User: The target is a MerR family transcriptional regulator from Pseudomonadota.

Target sequence: MATTPNFLDNALAELLDEQARLTLDDLARSCCMAPGWVIERLEAGLLHGEQAGGHWQFTSATVVRARRLARLESTFDADPELAALTADLIEEVSALRQRLHQLEARLGLMP

Starting minibinder: SREVREVAALARATGTPIGEKLARAIERNERELDEAAERLGEEEVRVPRANFRGLLRYLHRTLTA

Co-folded model of the target and the binder:
Amino acid sequence: MATTPNFLDNALAELLDEQARLTLDDLARSCCMAPGWVIERLEAGLLHGEQAGGHWQFTSATVVRARRLARLESTFDADPELAALTADLIEEVSALRQRLHQLEARLGLMP
Amino acid sequence: SREVREVAALARATGTPIGEKLARAIERNERELDEAAERLGEEEVRVPRANFRGLLRYLHRTLTA
């Protein structure tokens, strides 16, 4: 056992504090948007979160997506649905490219 | 426009339902801008058109990277 518990415990604690328990206010602040902006997109199905004990909780993946939506809307004045479709496609293409890269590595097709 | 056709084609080329939906959405947005220009005049849609072209260039770069 080469790994020390102190380093793993600290890194895990920071990750959990940073990612696992984002509230609605935390998410909105991360996007530089009002909480109402987030609620509207949750109600429209453009963002997803979990409700526990009467409070919203969000993952780091949702933070990344919400920041992308906010950036697209502010930069291009895109309506929320167009911004969400753009984000959907980017996420899908990234996932497909990652799977292709992993397959190529297993088959020895990488340069 | 040519730019819309190119980006729509790139989105459809992904072979995904999301790509098809996005292609249709950008084609619809162009039609809505054209209709608004007919009713309100081209100057009234100048900023929305510029923003839309910016989004199309962003998509083009993203899908061809």
């Amino acid at each position: 056992m080469a790994t020390t518990p102190n380093f793993l415990d600290n890194a895990l604690a920071e990750l959990l504090d940073e990612q696992a328990r984002l509230t609605l206010d935390d998410l909105a602040r991360s996007c530089c948007m009002a909480p109402g902006w987030v609620i509207e997109r949750l109600e429209a199905g453009l963002l997803h979160g979990e409700q526990a004990g009467g409070h919203w909780q969000f993952t780091s993946a949702t933070v990344v997506r919400a920041r992308r939506l906010a950036r697209l809307e502010s930069t291009f004045d895109a309506d929320p649905e167009l911004a969400a479709l753009t984000a959907d496609l980017i996420e899908e293409v990234s996932a497909l490219r990652q799977r292709l890269h992993q397959l190529e590595a297993r088959l020895g097709l990488m340069p | 426009s040519r730019e819309v056709r190119e980006v729509a084609a790139l989105a459809r080329a992904t072979g995904t339902p999301i790509g098809e939906k996005l292609a249709r959405a950008i084609e619809r947005n162009e039609r809505e801008l054209d209709e608004a220009a007919e009713r309100l005049g081209e100057e009234e849609v100048r900023v929305p058109r510029a923003n839309f072209r910016g989004l199309l260039r962003y998509l083009h770069r993203t899908l061809t990277a």

Expert: All structures and changes in binding discussed here are computed predictions, with no measurement to confirm them.

User: Binder Ile18 touches target Asp88 and Leu89, and binder Leu22 touches target Leu85 and Leu89. Does swapping Ile18 to Lys and Leu22 to His favour binding or disfavour it?

Expert: The prediction disfavours it. Lys18 meets target Glu92 instead, while His22 keeps both leucines and adds Asp88. Polar groups on the binder's second helix probably suit this greasy patch poorly, though neither swap can be blamed alone.

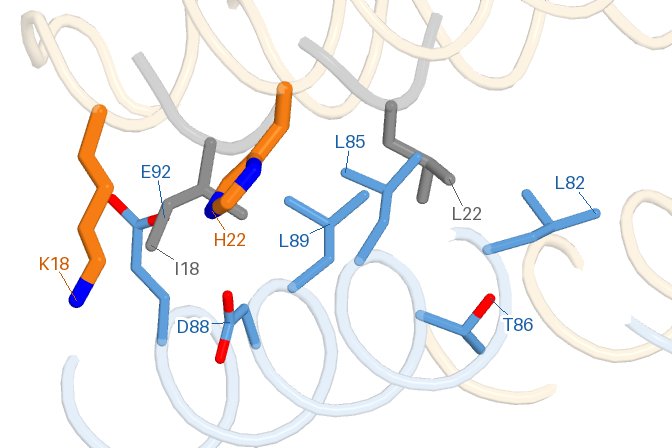
Ile18 to Lys and Leu22 to His near target Leu85, Asp88, Leu89 and Glu92, with old side chains gray, new ones orange and target residues blue. Here and below, any dashes link polar atoms that lie close in one sampled model; some don't hold up in repeat predictions, and the text doesn't count them.

User: Gly54, in the binder's third helix, grazes target Phe76. Does the Gly54 to Leu variant bind more tightly than the parent, the best design so far?

Expert: No, it is predicted to bind far less tightly, and no reliable complex emerges. There may be little room for a side chain beside Phe76.

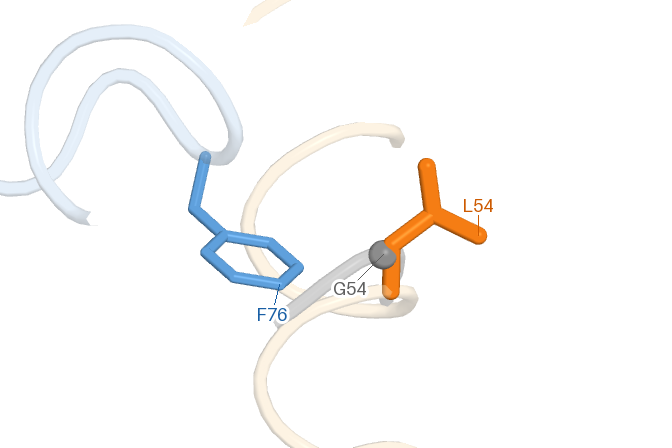
Gly54 to Leu beside target Phe76.

User: Evaluate Ala11 to Thr with Ala65 to Gln. Binder Ala11 lightly brushes target Leu89, and Ala65 does the same to target Arg97.

Expert: This variant probably outperforms the parent, and both swaps carry forward. Thr11, in the first helix, now rests against Leu89, while Gln65 still hardly reaches Arg97. Threonine may fill a small gap, but the two contributions cannot be separated.

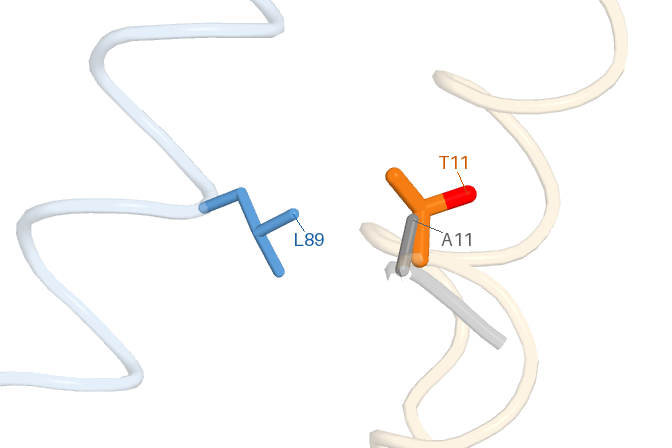
Ala11 to Thr beside target Leu89.

User: Binder Leu55, in the third helix, lies against target Phe76 and Leu82. Is Leu55 to Ser deleterious to binding?

Expert: Yes, severely so in the prediction, which finds no dependable placement for the binder. Small, polar serine presumably leaves this hydrophobic patch uncovered.

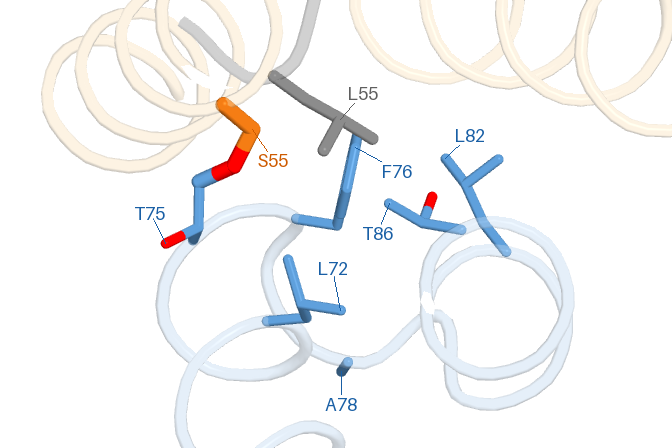
Leu55 to Ser near target Leu72, Phe76, Leu82 and Thr86.

User: Binder Leu63 contacts target Leu89. What's the likely effect of Leu63 to Pro?

Expert: A large predicted loss in binding, with the bound arrangement left uncertain. Proline lacks leucine's reach and has no backbone amide hydrogen, so it may also distort the end of the third helix.

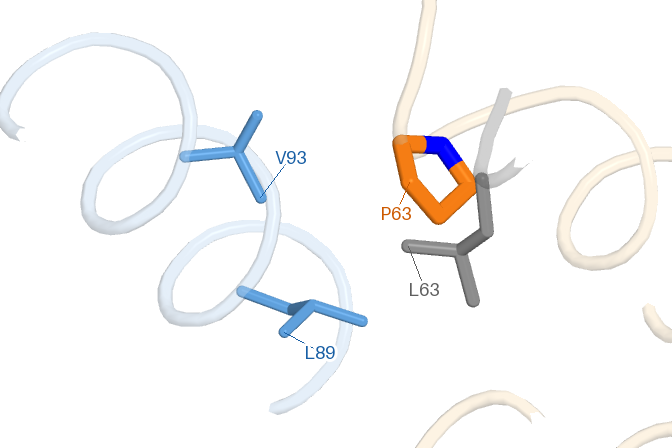
Leu63 to Pro near target Leu89 and Val93.

User: Binder Gly54 still only skims target Phe76. Does the Gly54 to Glu variant lose or gain affinity relative to the parent?

Expert: It loses predicted affinity, though less than with leucine. Glu54 presses against Phe76, and binder Leu22 picks up target Thr86. Flexible glutamate may ease the crowding, but it brings a charged side chain to a nonpolar ring.

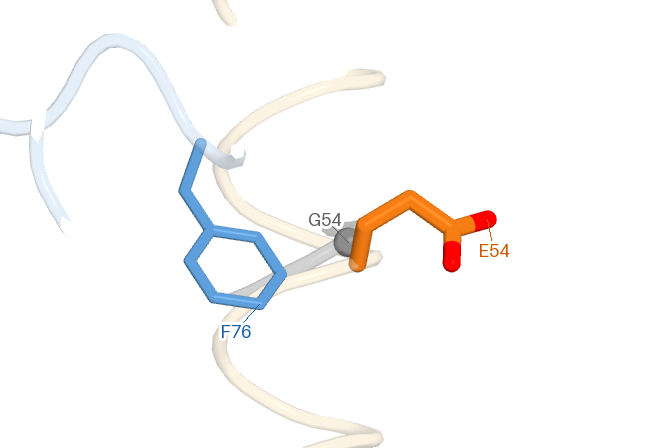
Gly54 to Glu beside target Phe76.

User: Does Leu55 to Val, at the binder's contact with target Phe76 and Leu82, favour binding or disfavour it?

Expert: It disfavours binding, as modelled. Val55 keeps Phe76 but loses Leu82, suggesting that valine is too short. Elsewhere, binder Tyr58 and the Leu63 backbone gain hydrogen bonds to target Arg68 and Arg97, respectively, while Tyr58 lets go of target Ile90.

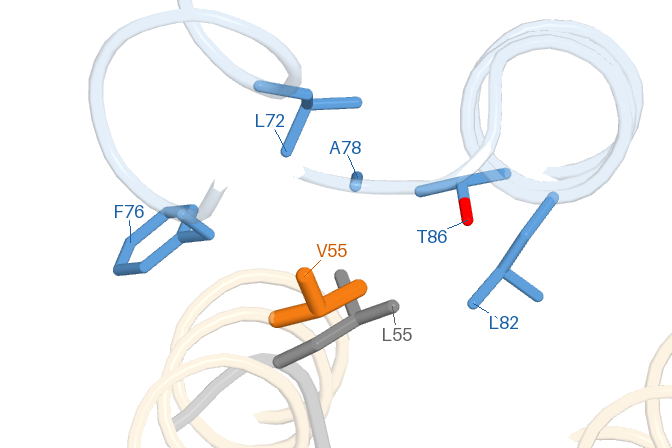
Leu55 to Val near target Phe76 and Leu82.

User: In this parent, Ile18 touches target Asp88, Leu89 and Glu92. Does the Ile18 to Pro variant bind more tightly?

Expert: Yes, it is predicted to bind more tightly and becomes the parent. Pro18 touches the same three residues, and binder Leu59 loses target Thr86, so contacts don't explain the gain. A compact residue may fit better near the start of the second helix, where proline is often tolerated.

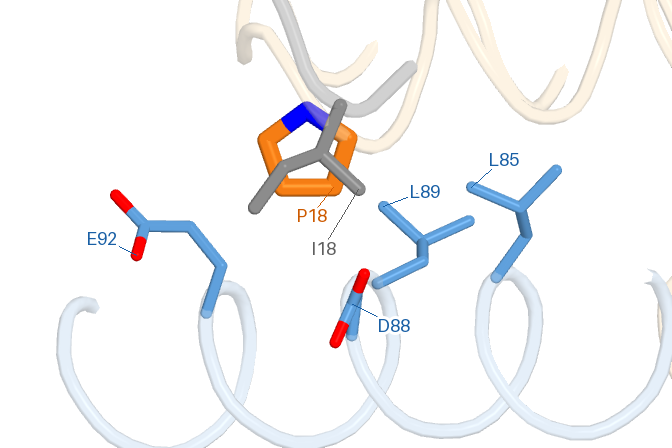
Ile18 to Pro near target Asp88, Leu89 and Glu92.

User: Evaluate Leu22 to Gln with Tyr58 to Phe. Binder Leu22 sits against target Leu85, Thr86 and Leu89, and Tyr58 against target Leu72, Phe76 and Ile90.

Expert: It probably underperforms the parent by a wide margin, and no trustworthy complex is predicted. Placing a polar amide among leucines could be costly, as could removing tyrosine's hydroxyl, so the cause stays open.

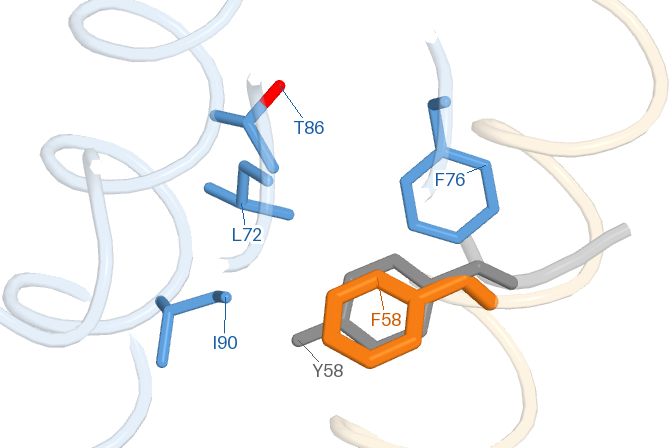
Tyr58 to Phe near target Leu72, Phe76 and Ile90.

User: Binder Asn51, in the third helix, leans on target Phe76. Is Asn51 to Leu deleterious to binding?

Expert: Yes, it is predicted to be highly deleterious, leaving the binder's position unresolved. The contacts don't explain why, since leucine usually suits an aromatic neighbour. Asparagine's shape or polarity may matter here.

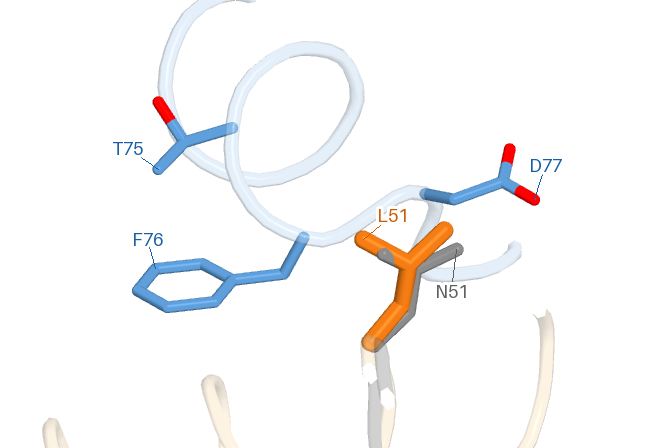
Asn51 to Leu near target Thr75, Phe76 and Asp77.

User: Binder Gly19 just reaches target Leu89, while Leu22 covers target Leu85, Thr86 and Leu89. What's the likely effect of Gly19 to Tyr with Leu22 to Val?

Expert: A large loss in binding is expected, and no convincing docking emerges. Tyrosine might crowd the interface, or valine might fall short of the target's leucines; the pair doesn't tell us which.

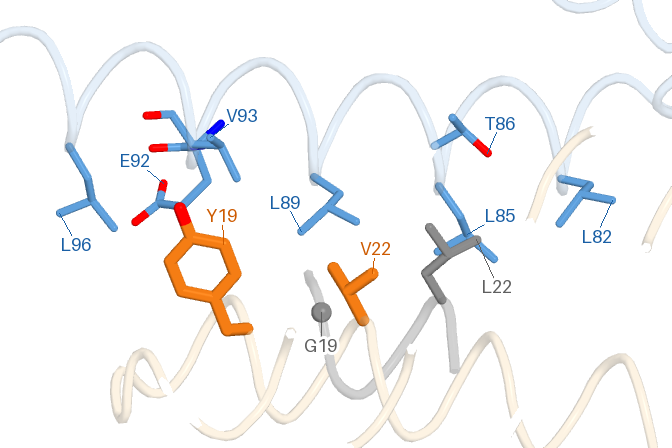
Gly19 to Tyr and Leu22 to Val near target Leu85, Thr86, Leu89 and Glu92.

User: Binder Leu22 has those same contacts, and Leu63 shares target Leu89. With Leu22 to Phe and Leu63 to Phe, does the variant lose or gain affinity?

Expert: It loses a great deal of predicted affinity. Phe22 adds target Leu82, and Phe63 adds target Val93 and a backbone hydrogen bond to Arg97. However, binder Thr14 and Pro18 come off Leu89, and Tyr58 comes off target Leu72. The added bulk may push neighbouring contacts apart.

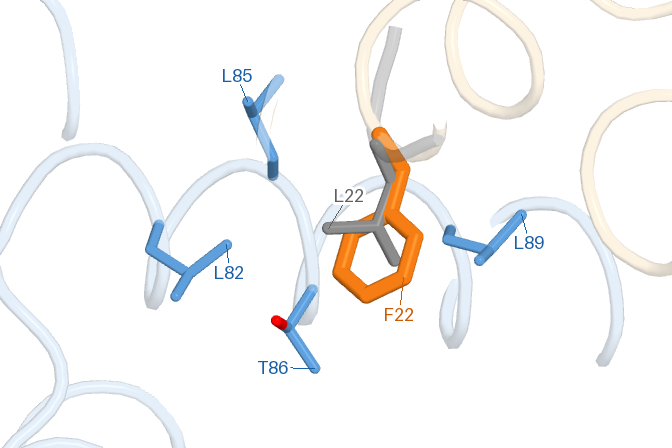
Leu22 to Phe near target Leu82, Leu85, Thr86 and Leu89.

User: Binder Thr62 makes only glancing contact with target Ile90 and Arg97. Does Thr62 to Ile favour binding or disfavour it?

Expert: Neither, it seems from the prediction, so the parent stays. Ile62 settles against Ile90, and its backbone hydrogen-bonds to Arg97. These additions bring no evident benefit, perhaps because the position is peripheral.

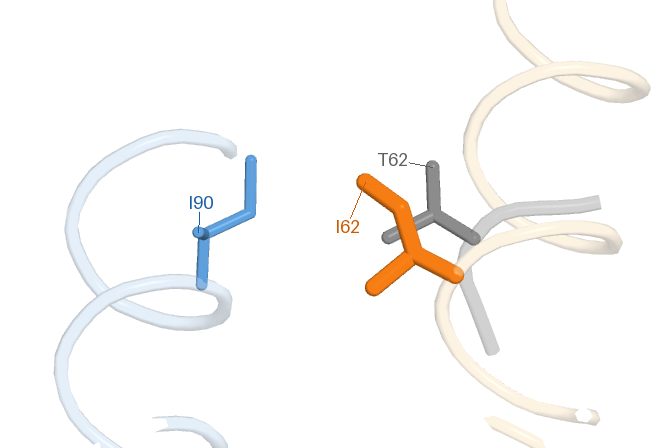
Thr62 to Ile beside target Ile90.

User: Binder Leu55 still contacts target Phe76 and Leu82. Does the Leu55 to Phe variant bind more tightly than the parent?

Expert: Yes, its computed binding is tighter, making it the new parent. Phe55 keeps both contacts and adds target Leu72 and Thr86, while binder Thr62 closes onto target Ile90. The ring seems to fill a hydrophobic hollow, consistent with the progression from serine through valine to leucine.

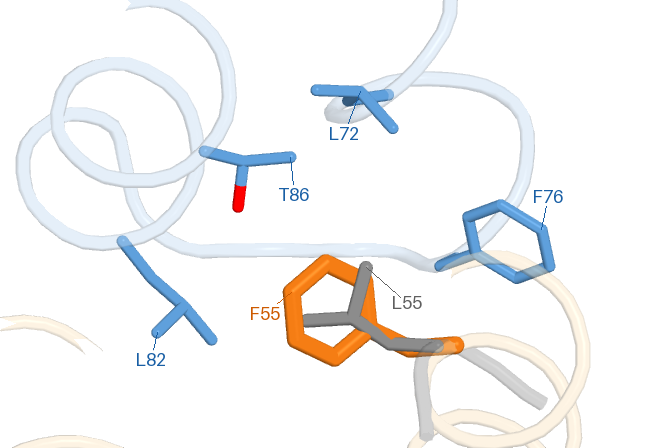
Leu55 to Phe near target Leu72, Phe76, Leu82 and Thr86.

User: Binder Pro18 now touches target Asp88 and Leu89. Evaluate Pro18 to Ala against the parent.

Expert: It probably matches the parent, so proline stays. Ala18 keeps both contacts and also meets target Glu92, with a backbone hydrogen bond. This suggests that proline's earlier advantage comes from shedding isoleucine's bulk more than from its ring.

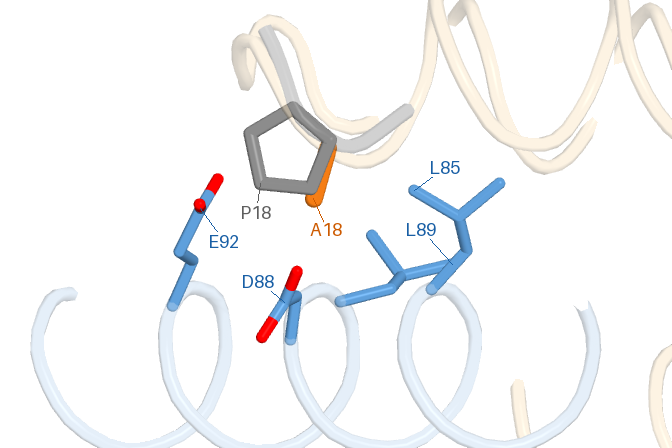
Pro18 to Ala near target Asp88, Leu89 and Glu92.

User: Binder Leu22 currently rests on target Leu85 and Leu89. Is Leu22 to Phe deleterious by itself?

Expert: Yes, strongly deleterious to predicted binding. Phe22 adds target Leu82 and Thr86, and the binder's Leu63 backbone hydrogen-bonds to target Arg97, but binder Thr14 again loses Leu89. The ring is probably too bulky here, despite touching more of the target.

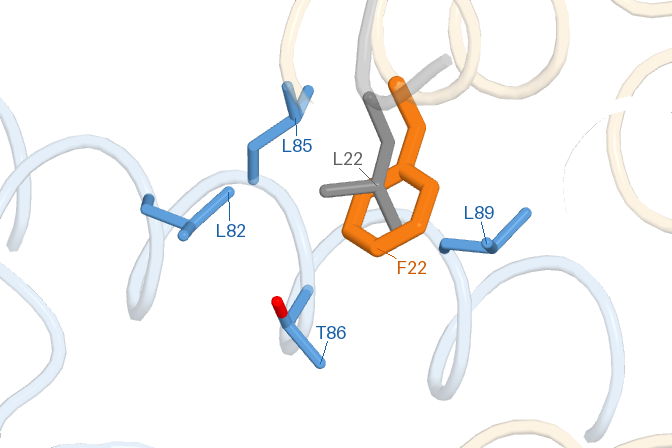
Leu22 to Phe beside target Leu82, Leu85, Thr86 and Leu89.

User: With binder Leu22 on target Leu85 and Leu89, and Asn51 on target Phe76, what's the likely effect of Leu22 to Asn plus Asn51 to Val?

Expert: Likely a large loss in modelled binding, with no credible bound structure. Asparagine may be too polar for the leucine patch, and valine may fit the third helix poorly. Either or both could be responsible.

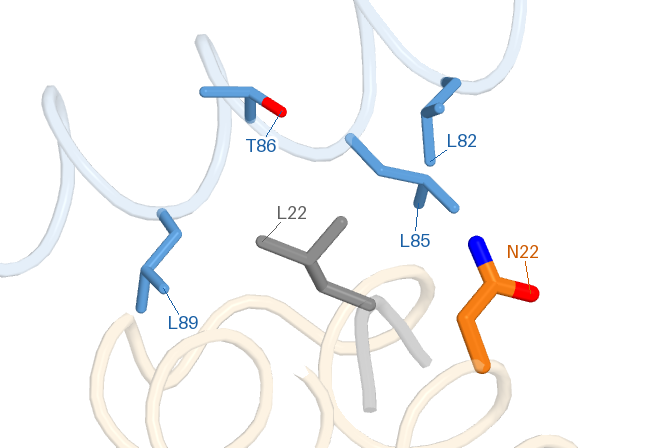
Leu22 to Asn near target Leu85 and Leu89, with the variant laid onto the parent's pose.

User: Which design is best overall?

Expert: The one carrying Ala11 to Thr, Ile18 to Pro, Leu55 to Phe and Ala65 to Gln. It is predicted to bind far better than the starting design, with a confidently modelled interface.

Final sequence: SREVREVAALTRATGTPPGEKLARAIERNERELDEAAERLGEEEVRVPRANFRGFLRYLHRTLTQ

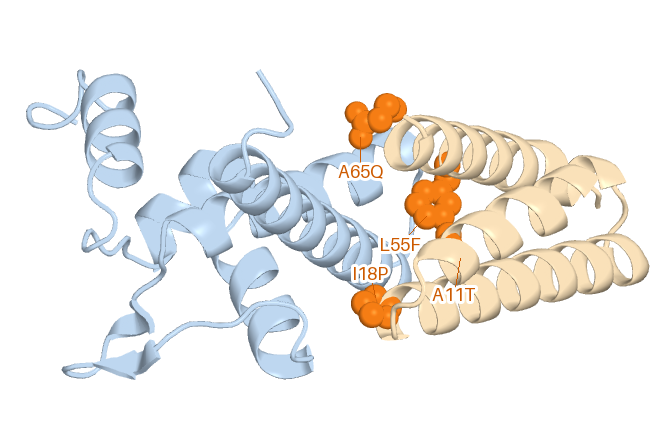
The final complex, with the target pale blue, the binder pale orange and side chains that differ from the start as orange spheres.

User: What does this target want from a binder?

Expert: The predictions favour well-sized hydrophobic side chains on two neighbouring patches. On the first, formed by target Leu72, Phe76, Leu82 and Thr86, binder position 55 does best with phenylalanine and worse with residues smaller than leucine. Binder Tyr58 lies alongside and extends to target Ile90. Nearby, keep binder Gly54 and Asn51, since every variant replacing either fares worse.

On the second, around target Leu85 and Leu89, the predictions favour leucine at binder position 22. Phenylalanine alone is very costly there, and smaller or polar replacements also lose, though these appear only in paired swaps. Binder Thr11, Thr14 and Leu63 help surround Leu89, and position 18 prefers compact proline or alanine. Position 62 accepts threonine or isoleucine, but avoid proline at 63. Extra contacts or hydrogen bonds alone are a poor guide, because several variants gain them without improving predicted binding.